# Swapping side chains on a minibinder for a Methanolacinia plasmid stabilization protein

The surface this binder covered was a stretch of beta sheet bordered by loops and helices, with hydrophobic side chains in the middle and charged ones around the rim. It belonged to a plasmid stabilization system protein from Methanolacinia, and the binder was a three-helix miniprotein of 68 residues.

Target sequence: MNNIFSLVYGTDFKLKLKKICRNDKRFCNQIENKIVLIQENPKSGKAMKSVLKGTRRIHAGHYAIFYGIDYETRKIILMNIGHYDRLYTKK

Starting binder: SERERLRRQIEEMQAKLDELERKTGDKEAREAIEAFAHQLADMEANGASPEDVKIARNLLKRNGLLPQ

Computed backbone of the complex, before any changes:
Amino acid sequence: MNNIFSLVYGTDFKLKLKKICRNDKRFCNQIENKIVLIQENPKSGKAMKSVLKGTRRIHAGHYAIFYGIDYETRKIILMNIGHYDRLYTKK
Amino acid sequence: SERERLRRQIEEMQAKLDELERKTGDKEAREAIEAFAHQLADMEANGASPEDVKIARNLLKRNGLLPQ
């Protein structure tokens, strides 16, 4: 029995994804595949427990997807998507 | 007023996020939480389902980033 979680997101996330998919089709497919993976298996990402309980991050190419999980309603809250390298200055 | 209440809430959240970033060094997580708070305001303004809004707010509330 498939227990796929549904998605919760706002316009800001949608616009970010749309821009990435317009400019970076290869990563667009990777991101979409990871979102499906999260819906099927919400614990696939790495927990951010020292930062915010109930949230995780997962990589799709050079992008990181940040999301929360609500088990009671079976929803994935898509918080943000951003380029993995730019926040920590590449070495 | 409601505007003053909202401003105070934003200031309290930012202080908590500053401390979180300082302790963890995780700028990506801090940015993700800030983006999510902005997204929540967008959902409220654009008529997202009340259930979805409640779920998003509760994530922040249960972590002490929004008042009860």
């Amino acid at each position: 029995m498939n227990n796929i979680f549904s998605l919760v997101y706002g316009t800001d996330f949608k616009l970010k994804l749309k821009k990435i998919c317009r400019n970076d089709k290869r990563f667009c497919n990777q991101i979409e595949n990871k979102i499906v993976l999260i819906q099927e298996n919400p614990k696939s990402g790495k927990a951010m427990k020292s930062v915010l309980k109930g949230t995780r991050r997962i990589h799709a190419g050079h992008y990181a997807i940040f999301y929360g999980i609500d088990y009671e309603t079976r929803k994935i809250i898509l918080m943000n998507i951003g380029h993995y390298d730019r926040l920590y200055t590449k070495k | 007023s409601e505007r003053e209440r909202l401003r105070r809430q934003i200031e309290e959240m930012q202080a908590k996020l500053d401390e979180l970033e300082r302790k963890t060094g995780d700028k990506e997580a801090r940015e993700a939480i800030e983006a999510f708070a902005h997204q929540l305001a967008d959902m409220e303004a654009n008529g997202a389902s009340p259930e979805d809004v409640k779920i998003a707010r509760n994530l922040l509330k249960r972590n002490g980033l929004l008042p009860q």

All structures and binding effects described here came from computer prediction, not laboratory measurement.

At the start, the binder's second helix lay across target Phe66, Ile77 and Met79. Its third helix reached target Asp70 and Lys75, and several of its side chains gathered around Val51 and Leu52 in a target loop. Each variant was made from the best design so far, called the baseline.

## 1. E28F and N63M

The E28F and N63M swaps were predicted to severely compromise affinity. Binder Glu28 had rested against target Phe66 and Leu87, while binder Asn63 had touched target Leu52 and hydrogen-bonded to the backbone of Lys53. Methionine cannot donate such a bond from its side chain, but the variant could not be placed reliably, and neither swap could be blamed alone.

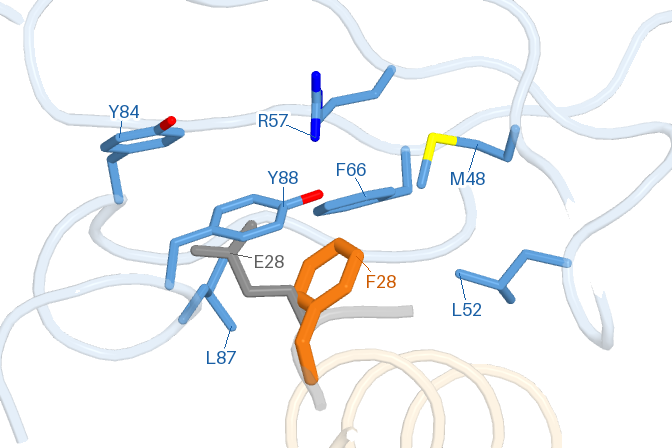
E28F near target Phe66 and Leu87, with the old side chain in gray, the new one in orange and target residues in blue. Dashes in these pictures mark polar contacts in a single prediction; the text counts only contacts that most of the models share.

## 2. R62Q

Per the model, R62Q probably enhanced recognition of the target. Arg62, on the binder's third helix, had formed a salt bridge with target Asp70, whereas the neutral glutamine found no lasting partner. The contacts did not explain the gain, though exposed salt bridges often contribute little because water competes for both charges. R62Q entered the baseline.

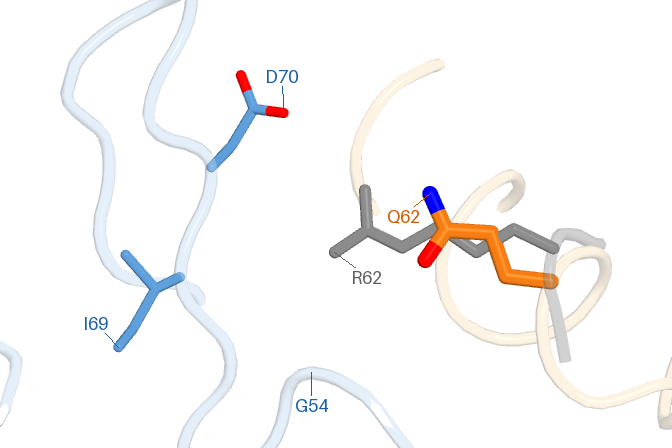
R62Q beside target Gly54, Ile69 and Asp70.

## 3. K27P

For K27P, the predicted verdict was a heavy loss. Neither lysine nor proline made steady contact with the target from this spot at the start of the binder's second helix, although neighboring Glu28 gained a contact with target Leu87. Proline restricts the backbone, which may have suited this particular baseline poorly, but the contacts offered no clear cause.

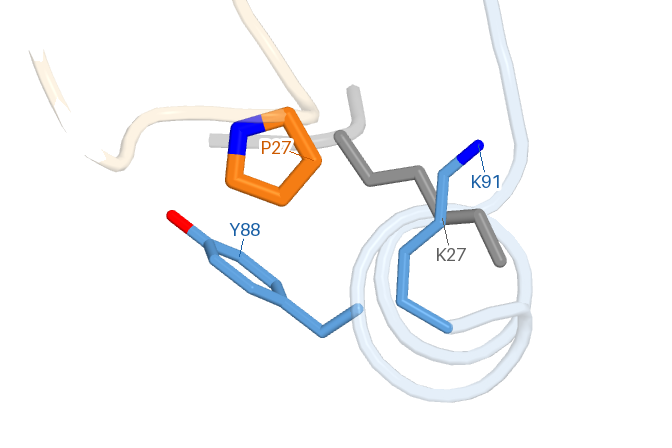
K27P with target Tyr88 and Lys91.

## 4. A32L, F36M and A56V

Together, A32L, F36M and A56V sharply reduced predicted affinity. On the binder's second helix, Ala32 had touched target Phe66, and leucine added Met48, Leu52, Thr55 and Met79. Methionine at binder position 36 kept target Met79 but traded Ile77 for Leu52, while binder Val56 only grazed Ile77.

Elsewhere, binder Leu20 and Thr24 let go of target Val51, and binder Asp26 lost its salt bridge to target Arg57. Extra central packing may have come at the edge's expense.

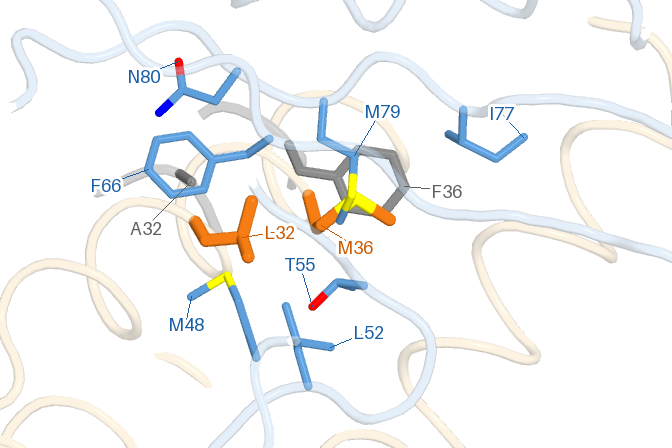
A32L and F36M among target Met48, Leu52, Phe66 and Met79.

## 5. A32L, E44L and L59N

According to the model, A32L, E44L and L59N probably impaired recognition badly. In the baseline, binder Ala32 met target Phe66, binder Leu59 met target Thr55, and binder Glu44 had no regular partner. No trustworthy arrangement emerged for the variant, so the damage could not be traced to one swap.

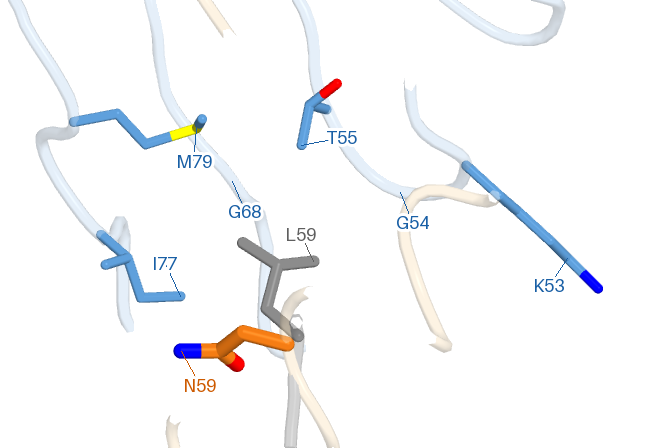
L59N, with the variant laid onto the earlier design's pose, near target Thr55 and Ile77.

## 6. A29V and L59N

The computed verdict on A29V with L59N was a large loss. Binder Ala29 had sat against target Val51, and binder Leu59 against target Thr55. One swap added bulk and the other made a greasy side chain polar, but with no dependable placement, their new contacts were unknown.

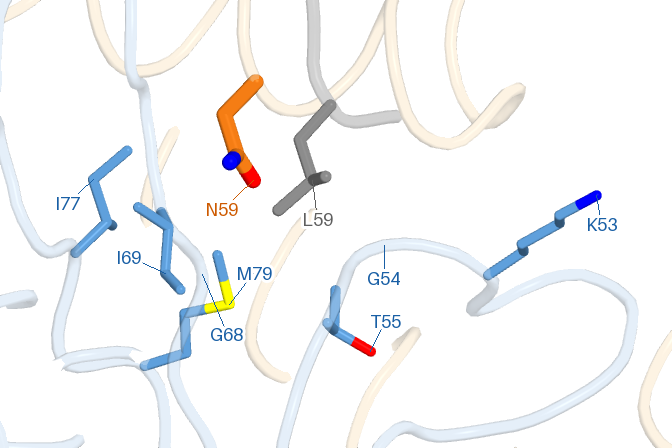
L59N with target Gly54, Thr55 and Ile77.

## 7. A32L

The A32L swap alone greatly compromised predicted affinity. Binder Ala32 had fitted against target Phe66, and with leucine there the model could no longer settle on a complex. Perhaps the binder, as it sat in this baseline, could not easily accommodate the larger side chain.

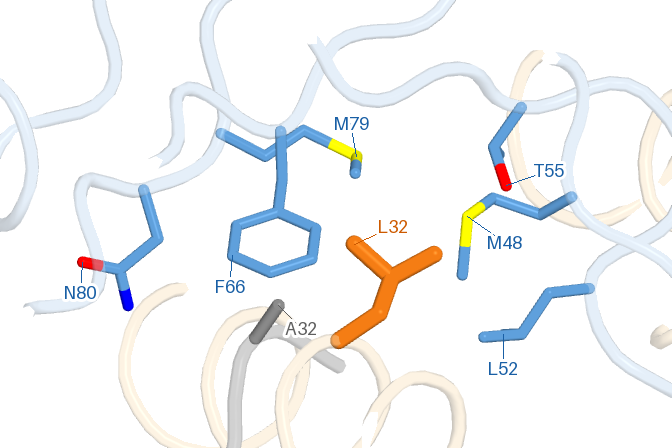
A32L amid target Met48, Thr55, Phe66 and Met79.

## 8. L65V

Per the model, L65V probably weakened recognition a great deal. Leu65, in the binder's tail, had leaned on target Leu52, and the shorter valine lost that contact. The salt bridge from binder Asp26 to target Arg57 also disappeared, and a new hydrogen bond from binder Asn63 to the Leu52 backbone did not compensate. Leucine's reach seemed to help hold this target loop.

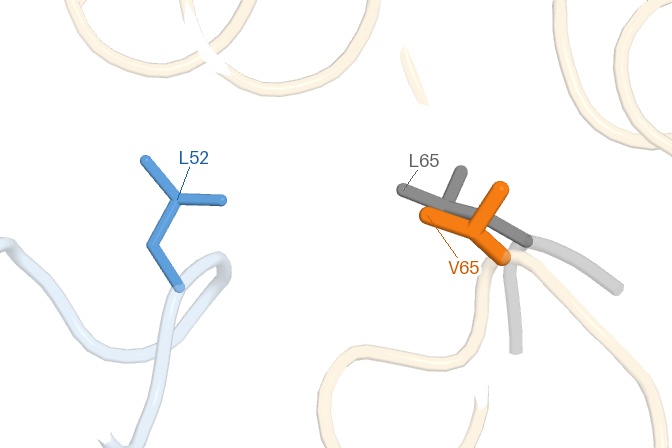
L65V next to target Leu52.

## 9. A37K and I55A

For A37K with I55A, the predicted verdict was a gain. Binder position 37 had no steady target contact before or after. On the third helix, Ile55 had touched target Asp70, Thr73, Lys75 and Ile77, and alanine kept only Asp70 and Lys75.

The whole binder shifted: its Leu20 met target Leu52 and its Ile33 met target Val51, while its Asp26 parted from target Arg57. Trimming position 55 may have allowed this resettling, though neither swap was tested alone. Both were carried forward.

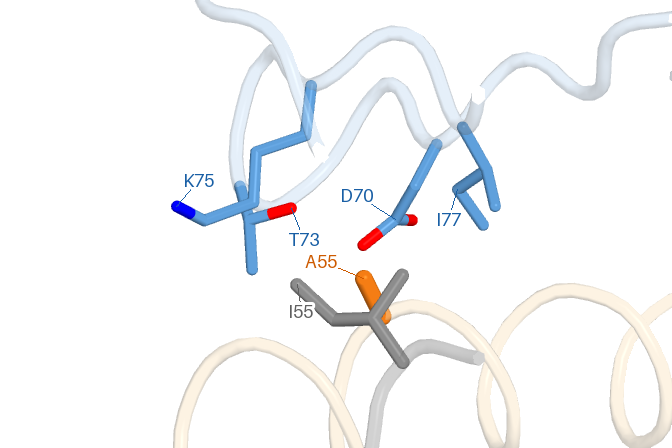
I55A facing target Asp70, Thr73, Lys75 and Ile77.

## 10. L60F

The L60F swap lowered predicted affinity. Neither side chain at this third-helix position steadily touched the target, and the only new contact joined binder Asn46 to target Thr11. The interface did not explain the loss, although the bigger ring might have disturbed the binder's own packing.

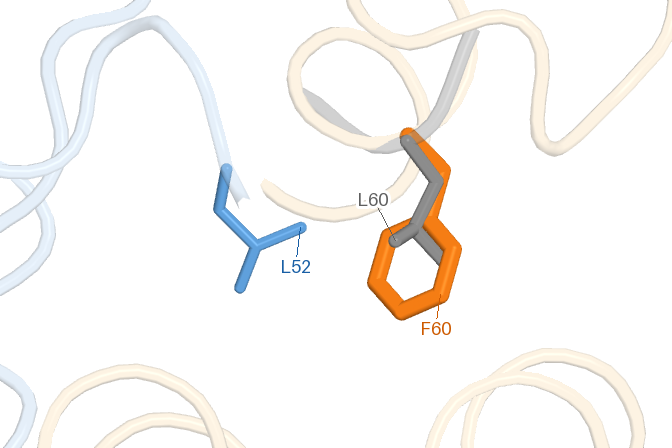
L60F with target Leu52.

## 11. E28V, E31M and F36Y

In the model, E28V, E31M and F36Y probably did serious harm to recognition. Binder Glu28 gave up a salt bridge with target Arg57, and its valine replacement touched Phe66, Leu87 and Tyr88. Binder position 31, previously unengaged, reached target Phe66, Asn80, Gly82 and Leu87. Binder Tyr36 kept target Met79, added Leu52 and hydrogen-bonded to Thr55.

Meanwhile, binder Ala29 and Ile33 lost target Val51. The new packing may not have repaid the lost charge pair and loop contacts.

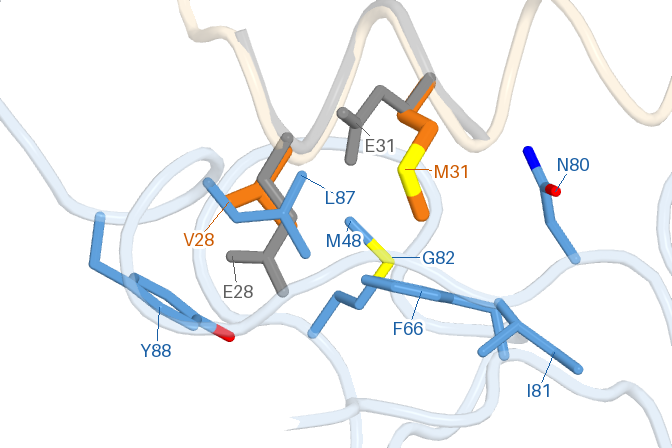
E31M and E28V, with the old binder laid onto the new pose, near target Phe66, Asn80 and Leu87.

## 12. A32L

The computed verdict on A32L in this baseline was a gain. Binder Ala32 had been touching target Met48, and leucine extended that to Thr55, Phe66 and Met79, a largely hydrophobic patch suited to its chemistry. Only A37K and I55A distinguished this variant from variant 7, so the shift that accompanied them had plausibly made room. A32L joined the baseline.

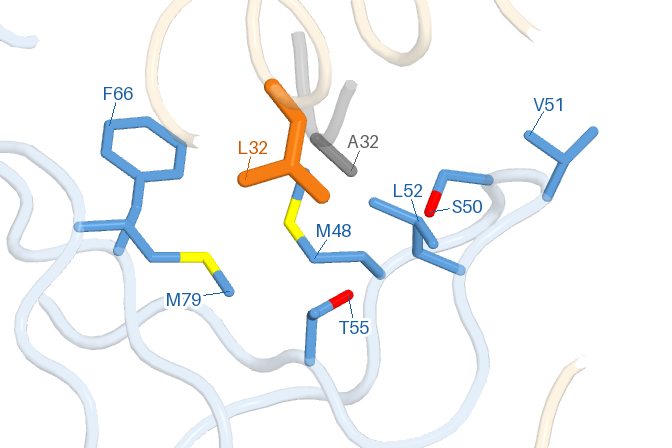
A32L among target Met48, Thr55, Phe66 and Met79.

## 13. K27P

The K27P swap was predicted to leave affinity about unchanged. Binder position 27 again stayed clear of the target, while binder Glu31 gained a salt bridge with target Lys16. Proline's earlier cost apparently depended on the surrounding design. With no clear benefit, the baseline kept lysine.

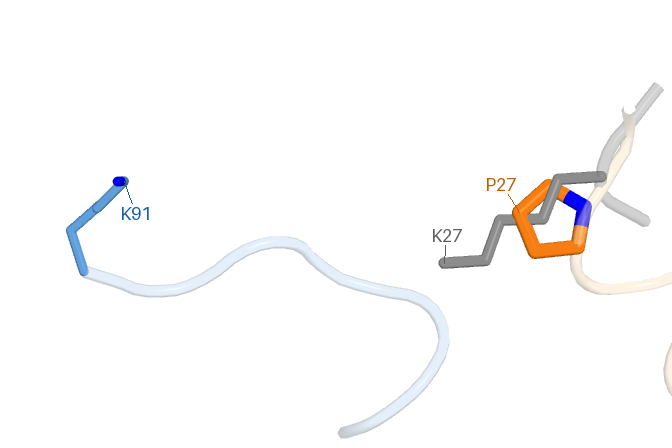
K27P with target Lys91.

## 14. L59N

Per the model, L59N alone probably impaired recognition severely. Binder Leu59 had lain against target Gly54 and Thr55, and the asparagine variant yielded no credible complex. This baseline may have relied on that nonpolar contact to seat its third helix.

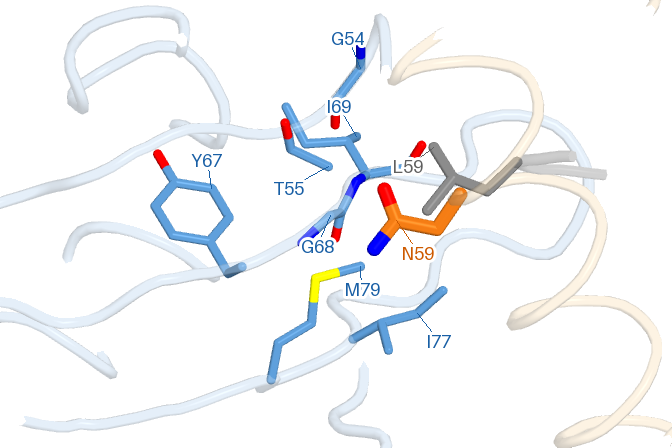
L59N, with the variant laid onto the earlier design's pose, beside target Gly54, Thr55 and Ile77.

## 15. A29V and L60F

For A29V with L60F, the predicted verdict was a loss. Binder Ala29 had only brushed target Ser50 and Val51, whereas valine pressed against Val51 and Leu52. Binder position 60 stayed off the interface, and neighboring Leu59 moved from target Gly54 and Thr55 to Gly68. Since L60F had already hurt an earlier baseline, valine's own effect remained unclear.

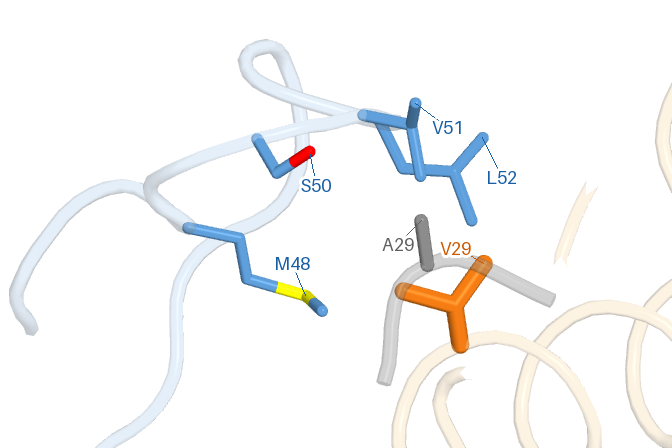
A29V beside target Ser50, Val51 and Leu52.

## 16. L17A, K54R and L59N

The L17A, K54R and L59N swaps boosted predicted affinity. Shortening Leu17, on the binder's first helix, removed a faint contact with target Leu52. Binder Arg54 still touched target Thr73 but lacked lysine's salt bridge to Glu72. Binder Asn59 rested on target Ile77 in place of leucine's Gly54 and Thr55.

Farther away, binder Glu31 gained a salt bridge to target Lys16 and a hydrogen bond to Asn80. One or both companion swaps apparently made asparagine acceptable, perhaps by letting the helices resettle. All three were kept.

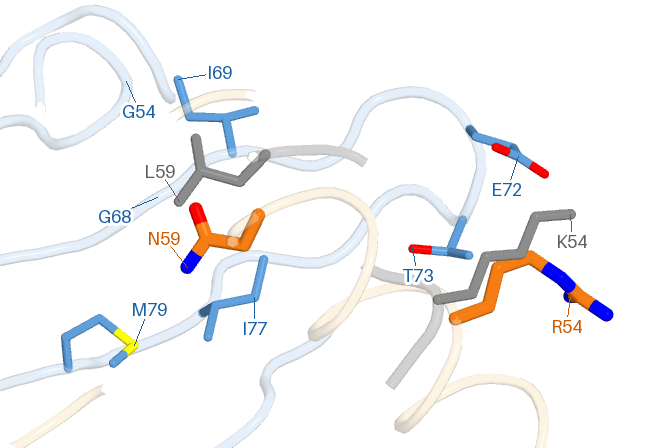
L59N and K54R near target Glu72, Thr73 and Ile77.

## What the target wanted

The best design was variant 16, carrying L17A, A32L, A37K, K54R, I55A, L59N and R62Q. It fared far better than the start in prediction, and its interface was modelled with confidence.

Final binder: SERERLRRQIEEMQAKADELERKTGDKEARELIEAFKHQLADMEANGASPEDVRAARNNLKQNGLLPQ

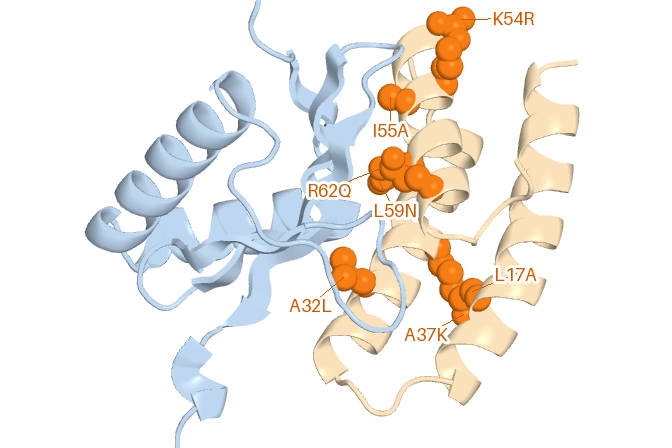
The whole final complex, with the target in pale blue, the binder in pale orange and side chains that differ from the start as orange spheres.

The predictions favored a hydrophobic center on the binder's second helix: Leu32 against target Met48, Leu52, Thr55 and Phe66, Ile33 against target Leu52, and Phe36 against target Met79. Acidic binder residues met the positive rim, with Glu28 paired to target Arg57, Glu31 to target Lys16, and Glu51 and Asp52 to target Lys75.

On the third helix, they favored a small Ala55 and polar Asn59, each only shown to work alongside other swaps. Neutral amides supplied hydrogen bonds, from binder Asn58 to target Asp70 and Glu72, and from binder Gln62 and Asn63 to the target backbone at Gly54, Thr55 and Ile69.

They disfavored shortening binder Leu65, placing phenylalanine at position 60, and combinations that made Glu28 hydrophobic. They also argued against adding bulk at 32 or polarity at 59 without regard to context, since each was favored only with other changes in place.